Student: Which surface of the target, a ribonuclease P protein component from Acidobacteriota, does this nanobody cover?

Target sequence: MSLPGVGGRDGNASERSPFPPRLRLTSRRQYQAVYKNGRRTGTMSFTMFGLPNDQGGPRLGITVTRKVGNAVRRNRIKRLFREIFRQNLHQFDAALDLVINAHRGIDTDQFRALESEFLITFRRLARGTRN

Starting nanobody: QVQLQESGGGLVQAGGSLRLSCAKSGRTSSIAVTGWFRQAPGKEREFVAAILDWNGYTNYADSVKGRFTILRDKGMNTAYLQMNSLEPEDTAVYYCAASRILTFRRSKFDFWGQGTQVTVSS

Structure prediction before any mutation:
Amino acid sequence: MSLPGVGGRDGNASERSPFPPRLRLTSRRQYQAVYKNGRRTGTMSFTMFGLPNDQGGPRLGITVTRKVGNAVRRNRIKRLFREIFRQNLHQFDAALDLVINAHRGIDTDQFRALESEFLITFRRLARGTRN
Amino acid sequence: QVQLQESGGGLVQAGGSLRLSCAKSGRTSSIAVTGWFRQAPGKEREFVAAILDWNGYTNYADSVKGRFTILRDKGMNTAYLQMNSLEPEDTAVYYCAASRILTFRRSKFDFWGQGTQVTVSS
Repeated sequence: MSLPGVGGRDGNASERSPFPPRLRLTSRRQYQAVYKNGRRTGTMSFTMFGLPNDQGGPRLGITVTRKVGNAVRRNRIKRLFREIFRQNLHQFDAALDLVINAHRGIDTDQFRALESEFLITFRRLARGTRN
Repeated sequence: QVQLQESGGGLVQAGGSLRLSCAKSGRTSSIAVTGWFRQAPGKEREFVAAILDWNGYTNYADSVKGRFTILRDKGMNTAYLQMNSLEPEDTAVYYCAASRILTFRRSKFDFWGQGTQVTVSS
């Protein structure tokens, strides 16, 4: 929500939108490329898939099936992952297309714990087989 | 930690072919991506091709798609760049490079060979 009196026209709208196109996977084809060719690793809360891209930065896709919960819960999970991703863009030093598959038991009340899981998982996924 | 040694460069006529090799030694199990970059005189080093060591997925610069093929041997100790239909604009020093991170970004490649010259005459 922008403040009154700030030039809140077109210049600010894209920065306040939930998820600009340049940061997200938008098509089934993009998701399938990551599922088919990407590296996979998971936690108790989610599975992360990652495939390097040449788009200049990371992009995020999120899959939350009906097995995970009702529409309200699924939308909350999607919003949480988008926010984690957006708040931590500076920490994604690999330009990966990422897909997150949320698990049924994910705890949406634990933002900081989920954030930590996400970042640790990203670092594991982005590195070679041994360090 | 990781040493890279290129070979196979040389002089070739336009339309011809060359195969470059990159031998990898040292802690090669830590490598996530192997790639080729090139640098023409007066220009910045640019991405040519890369292969994910994990599964063999490849990516190419638009300027070389359909003409160049990156390959690796089964042991993943040697990477190759097969260059077909060479043009004078392909003249450059070619560098083998490797990254411990899943990325195609030049700045994240930590290991570099000394380079091998490819010259394409018209």

Tutor: It covers the target's strand residues Arg39, Leu51 and Pro52, the helical Asn37 and Ala126, and the loop from Asp93 to Ala95, mainly with CDR2 and CDR3. Numbering is sequential along each chain, with no antibody scheme. All structures and binding effects here are computed, not measured.

Student: With that nanobody as the template, what does p.Leu102Phe do in CDR3?

Tutor: It is predicted to be strongly deleterious. Leu102 nestles among the target's Arg39, Pro52, Leu125 and Ala126, with a backbone hydrogen bond to Ala126. The mutant cannot be placed reliably, perhaps because a rigid ring fits that space poorly.

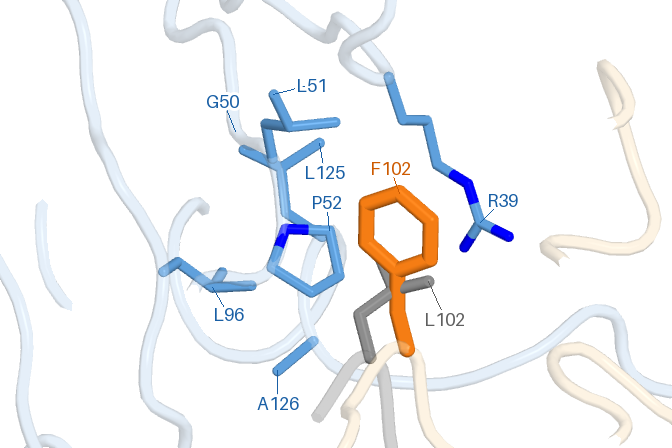
The p.Leu102Phe site, with the old side chain gray, the new one orange, and target residues including Arg39, Pro52 and Ala126 blue. In every panel, a dashed line is a polar contact in that particular model; only those that persist from model to model count as bonds in the text.

Student: And p.Arg105Gln, in the same loop?

Tutor: Predicted affinity increases. Arg105 hydrogen-bonds to the target's Gly56 backbone and rests on Ala95. Glutamine keeps the Ala95 contact and bonds to that residue's backbone instead, so a shorter, neutral side chain seems to suit this loop. The mutant becomes the template.

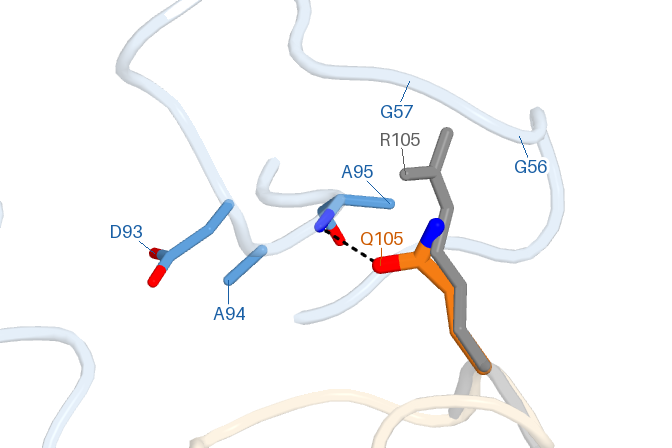
The p.Arg105Gln site beside target Gly56 and Ala95.

Student: What about p.Asn55Leu in CDR2 with p.Phe104Ser in CDR3?

Tutor: The pair is predicted to destabilize the complex severely. Asn55 hydrogen-bonds to the target's Asn37 backbone, which a leucine side chain cannot do, and serine lacks the ring that Phe104 lays on target Pro52. No dependable binding arrangement emerges, and either mutation could be responsible.

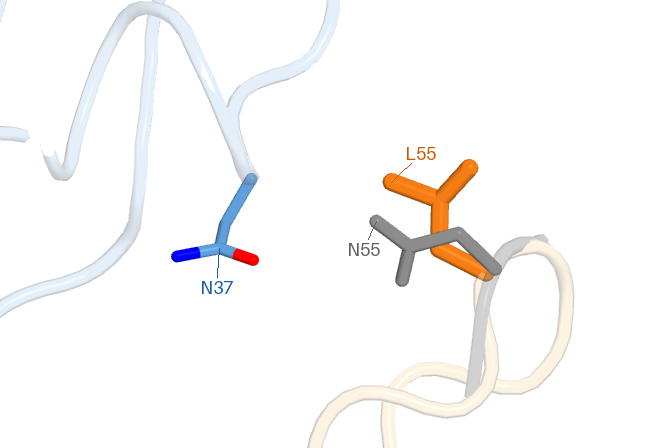
The p.Asn55Leu site near target Asn37, with the mutant overlaid on the template's pose.

Student: How does p.Tyr57Ile fare in CDR2?

Tutor: Predicted affinity is far lower. Tyr57 lies against the target's Asn37 and Leu51. Isoleucine may be too short to span them, though the mutant's position is too uncertain to tell.

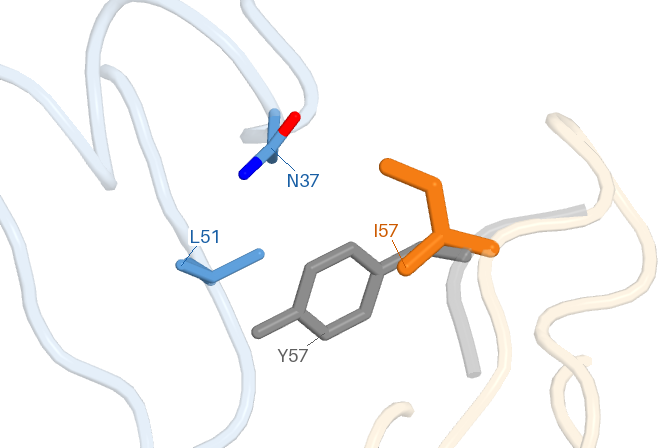
The p.Tyr57Ile site with target Asn37 and Leu51.

Student: Suppose we combine p.Leu52Glu in CDR2 with p.Ile101Tyr in CDR3?

Tutor: That mutant is predicted to bind much more weakly. In the template, Leu52 touches target Pro52, and Ile101 touches target Ala94 and Arg127. A charge against proline or a bulky ring could each be costly, but the model settles on no trustworthy complex and the effects cannot be separated.

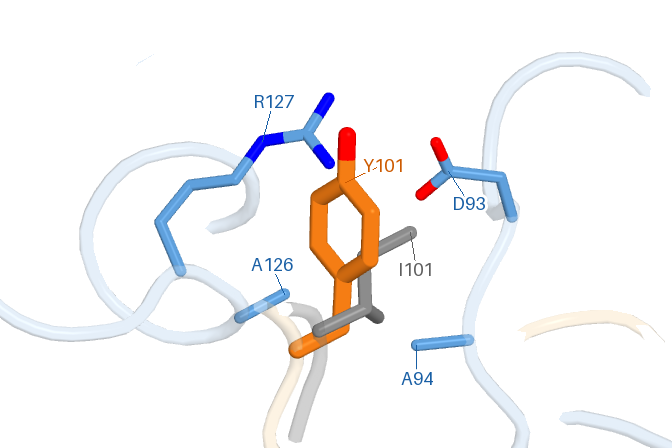
The p.Ile101Tyr site near target Ala94 and Arg127, with the mutant superimposed on the template's pose.

Student: What happens in CDR1 with p.Ala32Asn?

Tutor: It is predicted to be beneficial. Ala32 only grazes the target's Arg127 and Gly128, whereas asparagine hydrogen-bonds to Arg39 and the Gly128 backbone. That apparently outweighs losing the backbone bond from binder Arg100 to Gly128 and the contact of binder Ile101 with target Ala94. Asn32 joins the template.

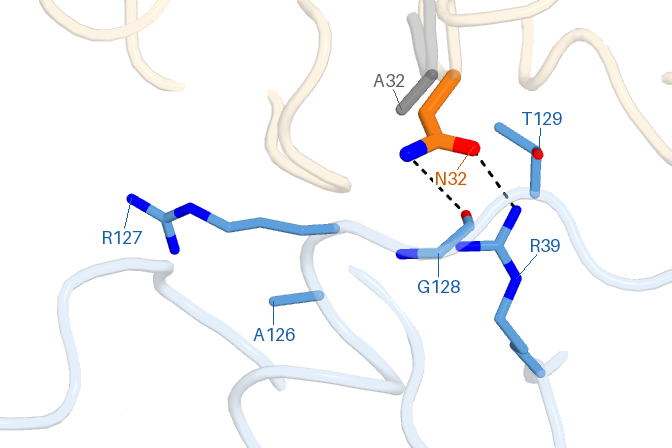
The p.Ala32Asn site with target Arg39, Arg127 and Gly128.

Student: And p.Asn32Ile at that position?

Tutor: Predicted affinity decreases. Isoleucine leans on target Arg127 and Gly128 but gives up asparagine's hydrogen bonds. Binder Arg100 regains its backbone bond, while binder Trp54 and Lys108 lose contact with target Gly38 and Asp93, respectively. Polar bonding seems more useful here than nonpolar bulk.

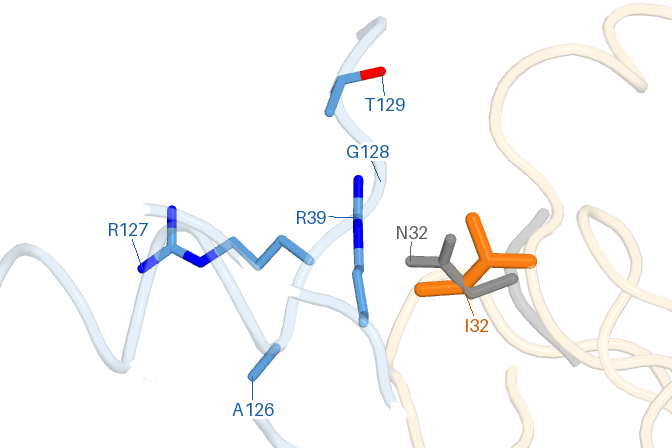
The p.Asn32Ile site with target Arg39, Arg127 and Gly128.

Student: What does p.Tyr57Val do?

Tutor: It is predicted to destabilize the complex. Valine still meets target Asn37 but loses Leu51, suggesting that tyrosine's reach matters. The contacts do not explain why valine costs less than isoleucine.

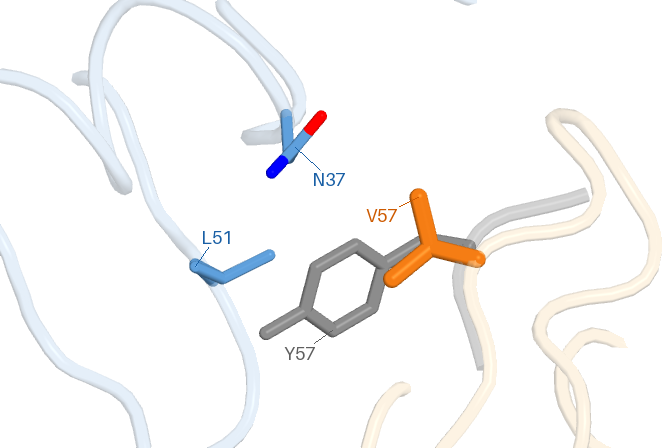
The p.Tyr57Val site with target Asn37 and Leu51.

Student: How about p.Gln105Tyr?

Tutor: The mutant is predicted to bind more weakly. Tyrosine still touches target Ala95 but trades the bond to its backbone for bonds to the Gly56 and Gly57 backbones. Binder Leu102 also loses target Arg39, and binder Lys108 its hydrogen bond to the target's Asp93 backbone. As with arginine, reaching toward Gly56 seems less useful than bonding to Ala95.

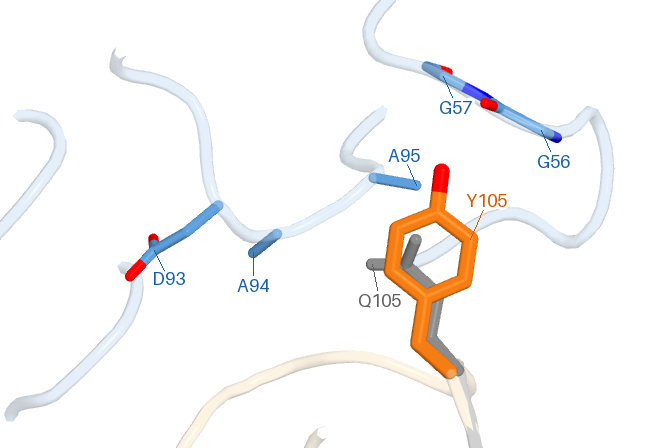
The p.Gln105Tyr site with target Gly56, Gly57 and Ala95.

Student: And p.Thr103Met, nearby in CDR3?

Tutor: Predicted affinity decreases sharply. Both residues touch target Ala94, but with methionine, binder Gln105 loses its bond to target Ala95 and binder Lys108 lets go of target Asp93. The longer side chain may displace its neighbors along the loop.

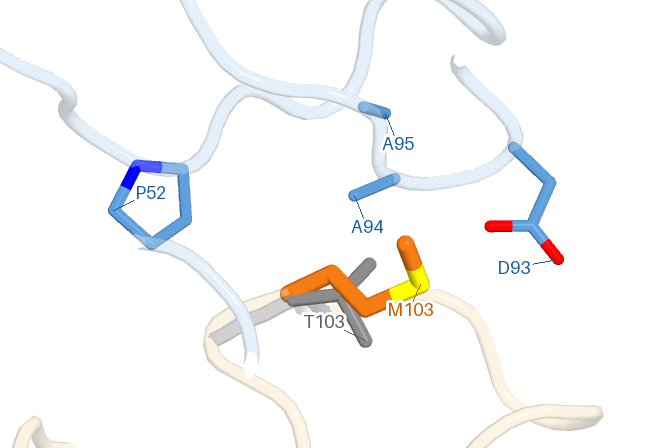
The p.Thr103Met site with target Asp93, Ala94 and Ala95.

Student: What comes of p.Tyr57Gln together with CDR3's p.Arg100Tyr?

Tutor: Together they are predicted to be highly deleterious. Gln57 keeps target Asn37 but loses Leu51, while Tyr100, like arginine, only skims target Ala126 and Arg127. Binder Asn32 also loses its bond to target Gly128. The Leu51 loss echoes valine, but neither mutation is isolated here.

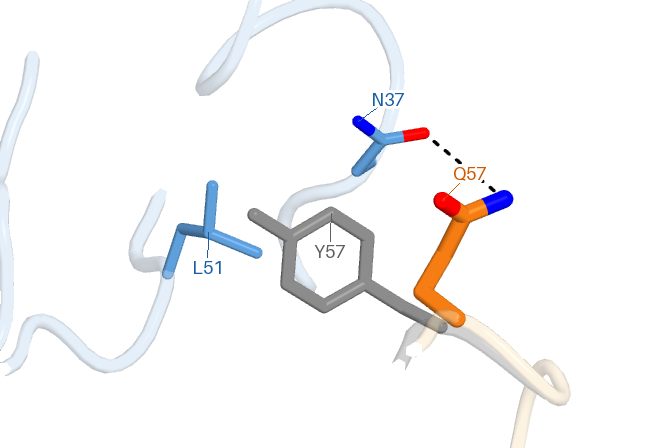
The p.Tyr57Gln site with target Asn37 and Leu51.

Student: What about p.Leu102Trp?

Tutor: Predicted affinity is much lower. Tryptophan keeps the backbone bond to target Ala126 and spreads onto Gly38, Gly50 and Leu51, but loses leucine's contact with Leu96. Binder Asn32 exchanges its bonds to target Arg39 and Gly128 for one to the Arg127 backbone. Taken with phenylalanine, this suggests aromatic rings crowd the site, however much surface they touch.

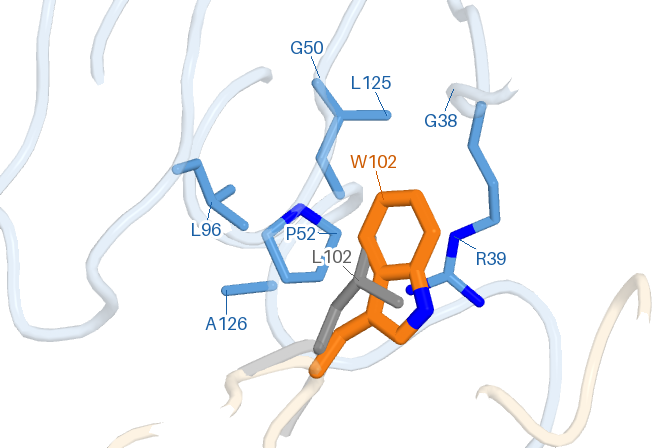
The p.Leu102Trp site with target Arg39, Pro52, Leu96 and Ala126.

Student: And p.Ser30Ala in CDR1?

Tutor: It is predicted to be neutral. Either residue merely brushes target Thr129, so the hydroxyl probably contributes little. The template keeps serine.

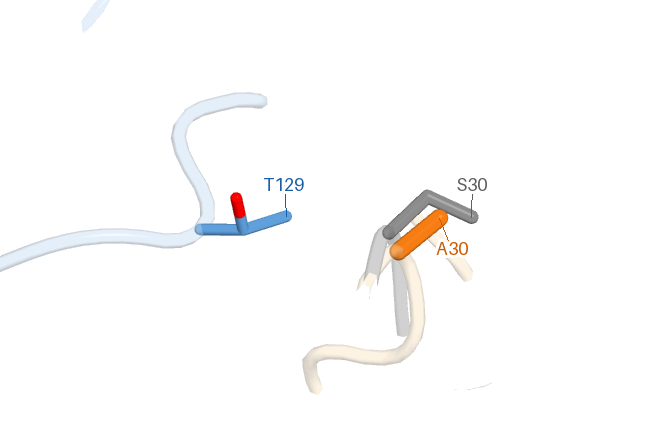
The p.Ser30Ala site beside target Thr129.

Student: How do p.Asn55Ser and p.Asn59Leu fare together in CDR2?

Tutor: Predicted affinity is lower. The shorter Ser55 loses the hydrogen bond to the target's Asn37 backbone, and binder Lys108 loses some contact with target Asp93. Leu59 sits closer against target Asp54 than asparagine does, but offers its charge no partner. Either mutation may carry the cost.

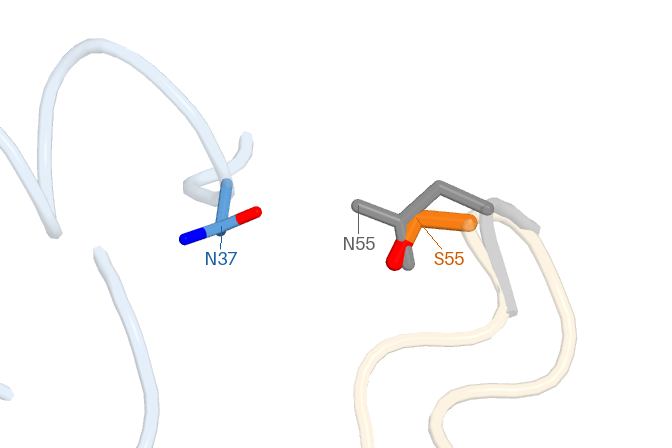
The p.Asn55Ser site beside target Asn37.

Student: What about p.Trp54Phe in CDR2 with p.Phe104Trp?

Tutor: This pair is predicted to stabilize the complex. Phe54 covers target Gly38 and Arg39 as tryptophan does. Trp104 stays on target Pro52, adds Asn53 and hydrogen-bonds to the Pro52 backbone, plausibly through the ring NH that phenylalanine lacks. Binder Asn32 shifts its backbone partner from target Gly128 to Arg127, and binder Ile101 regains target Ala94, while the Leu102 contact with target Arg39 lapses and Lys108 loosens against target Asp93. Neither mutation can be credited alone, and both enter the template.

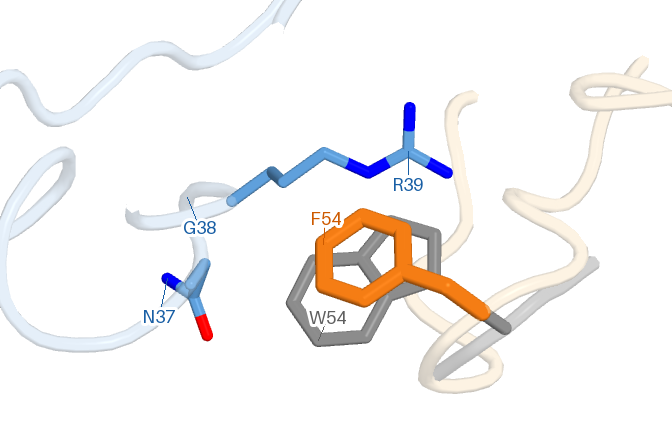
The p.Trp54Phe site with target Gly38 and Arg39.

Student: And p.Ile101Phe?

Tutor: It is predicted to be deleterious. Isoleucine bridges target Ala94 and Arg127, while phenylalanine keeps only Arg127. A branched aliphatic shape may fit between them better than a flat ring.

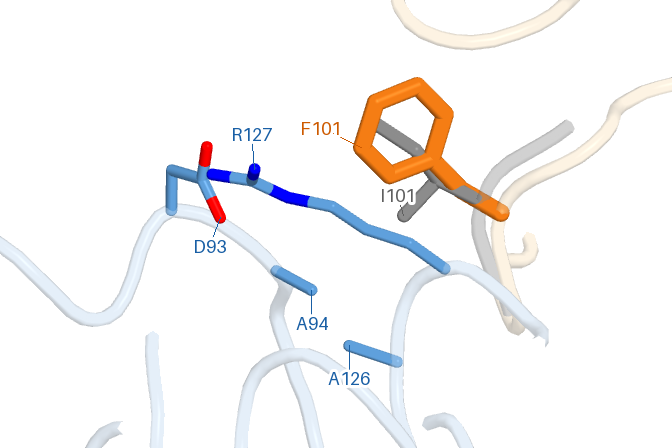
The p.Ile101Phe site with target Ala94 and Arg127.

Student: Which design comes out best overall?

Tutor: The template carrying p.Ala32Asn, p.Trp54Phe, p.Phe104Trp and p.Arg105Gln. It is predicted to bind far more tightly than the starting nanobody, with a confidently modelled interface.

Its sequence is: QVQLQESGGGLVQAGGSLRLSCAKSGRTSSINVTGWFRQAPGKEREFVAAILDFNGYTNYADSVKGRFTILRDKGMNTAYLQMNSLEPEDTAVYYCAASRILTWQRSKFDFWGQGTQVTVSS

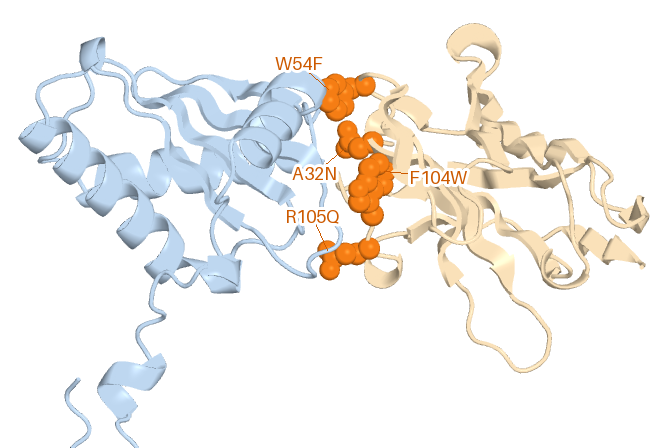
The whole final complex, with the target pale blue, the binder pale orange and the side chains that differ from the start as orange spheres.

Student: So what does this target want from a binder?

Tutor: The predictions favor an aliphatic center, with binder Leu102 against target Pro52, Leu96 and Ala126, and binder Ile101 between target Ala94 and Arg127. Around it they favor aromatic rings, with Tyr57 reaching target Leu51 and, as a pair, Phe54 over target Arg39 and Trp104 over target Pro52. They also favor neutral amides that hydrogen-bond, Asn32 to target Arg39 and the Arg127 backbone, and Gln105 to the target's Ala95 backbone. Binder Leu52 and Asn55 look worth keeping, though they change only in paired mutants. They disfavor rings at binder positions 101, 102 and 105, smaller side chains at 57, nonpolar ones at 32, and a long methionine in place of Thr103.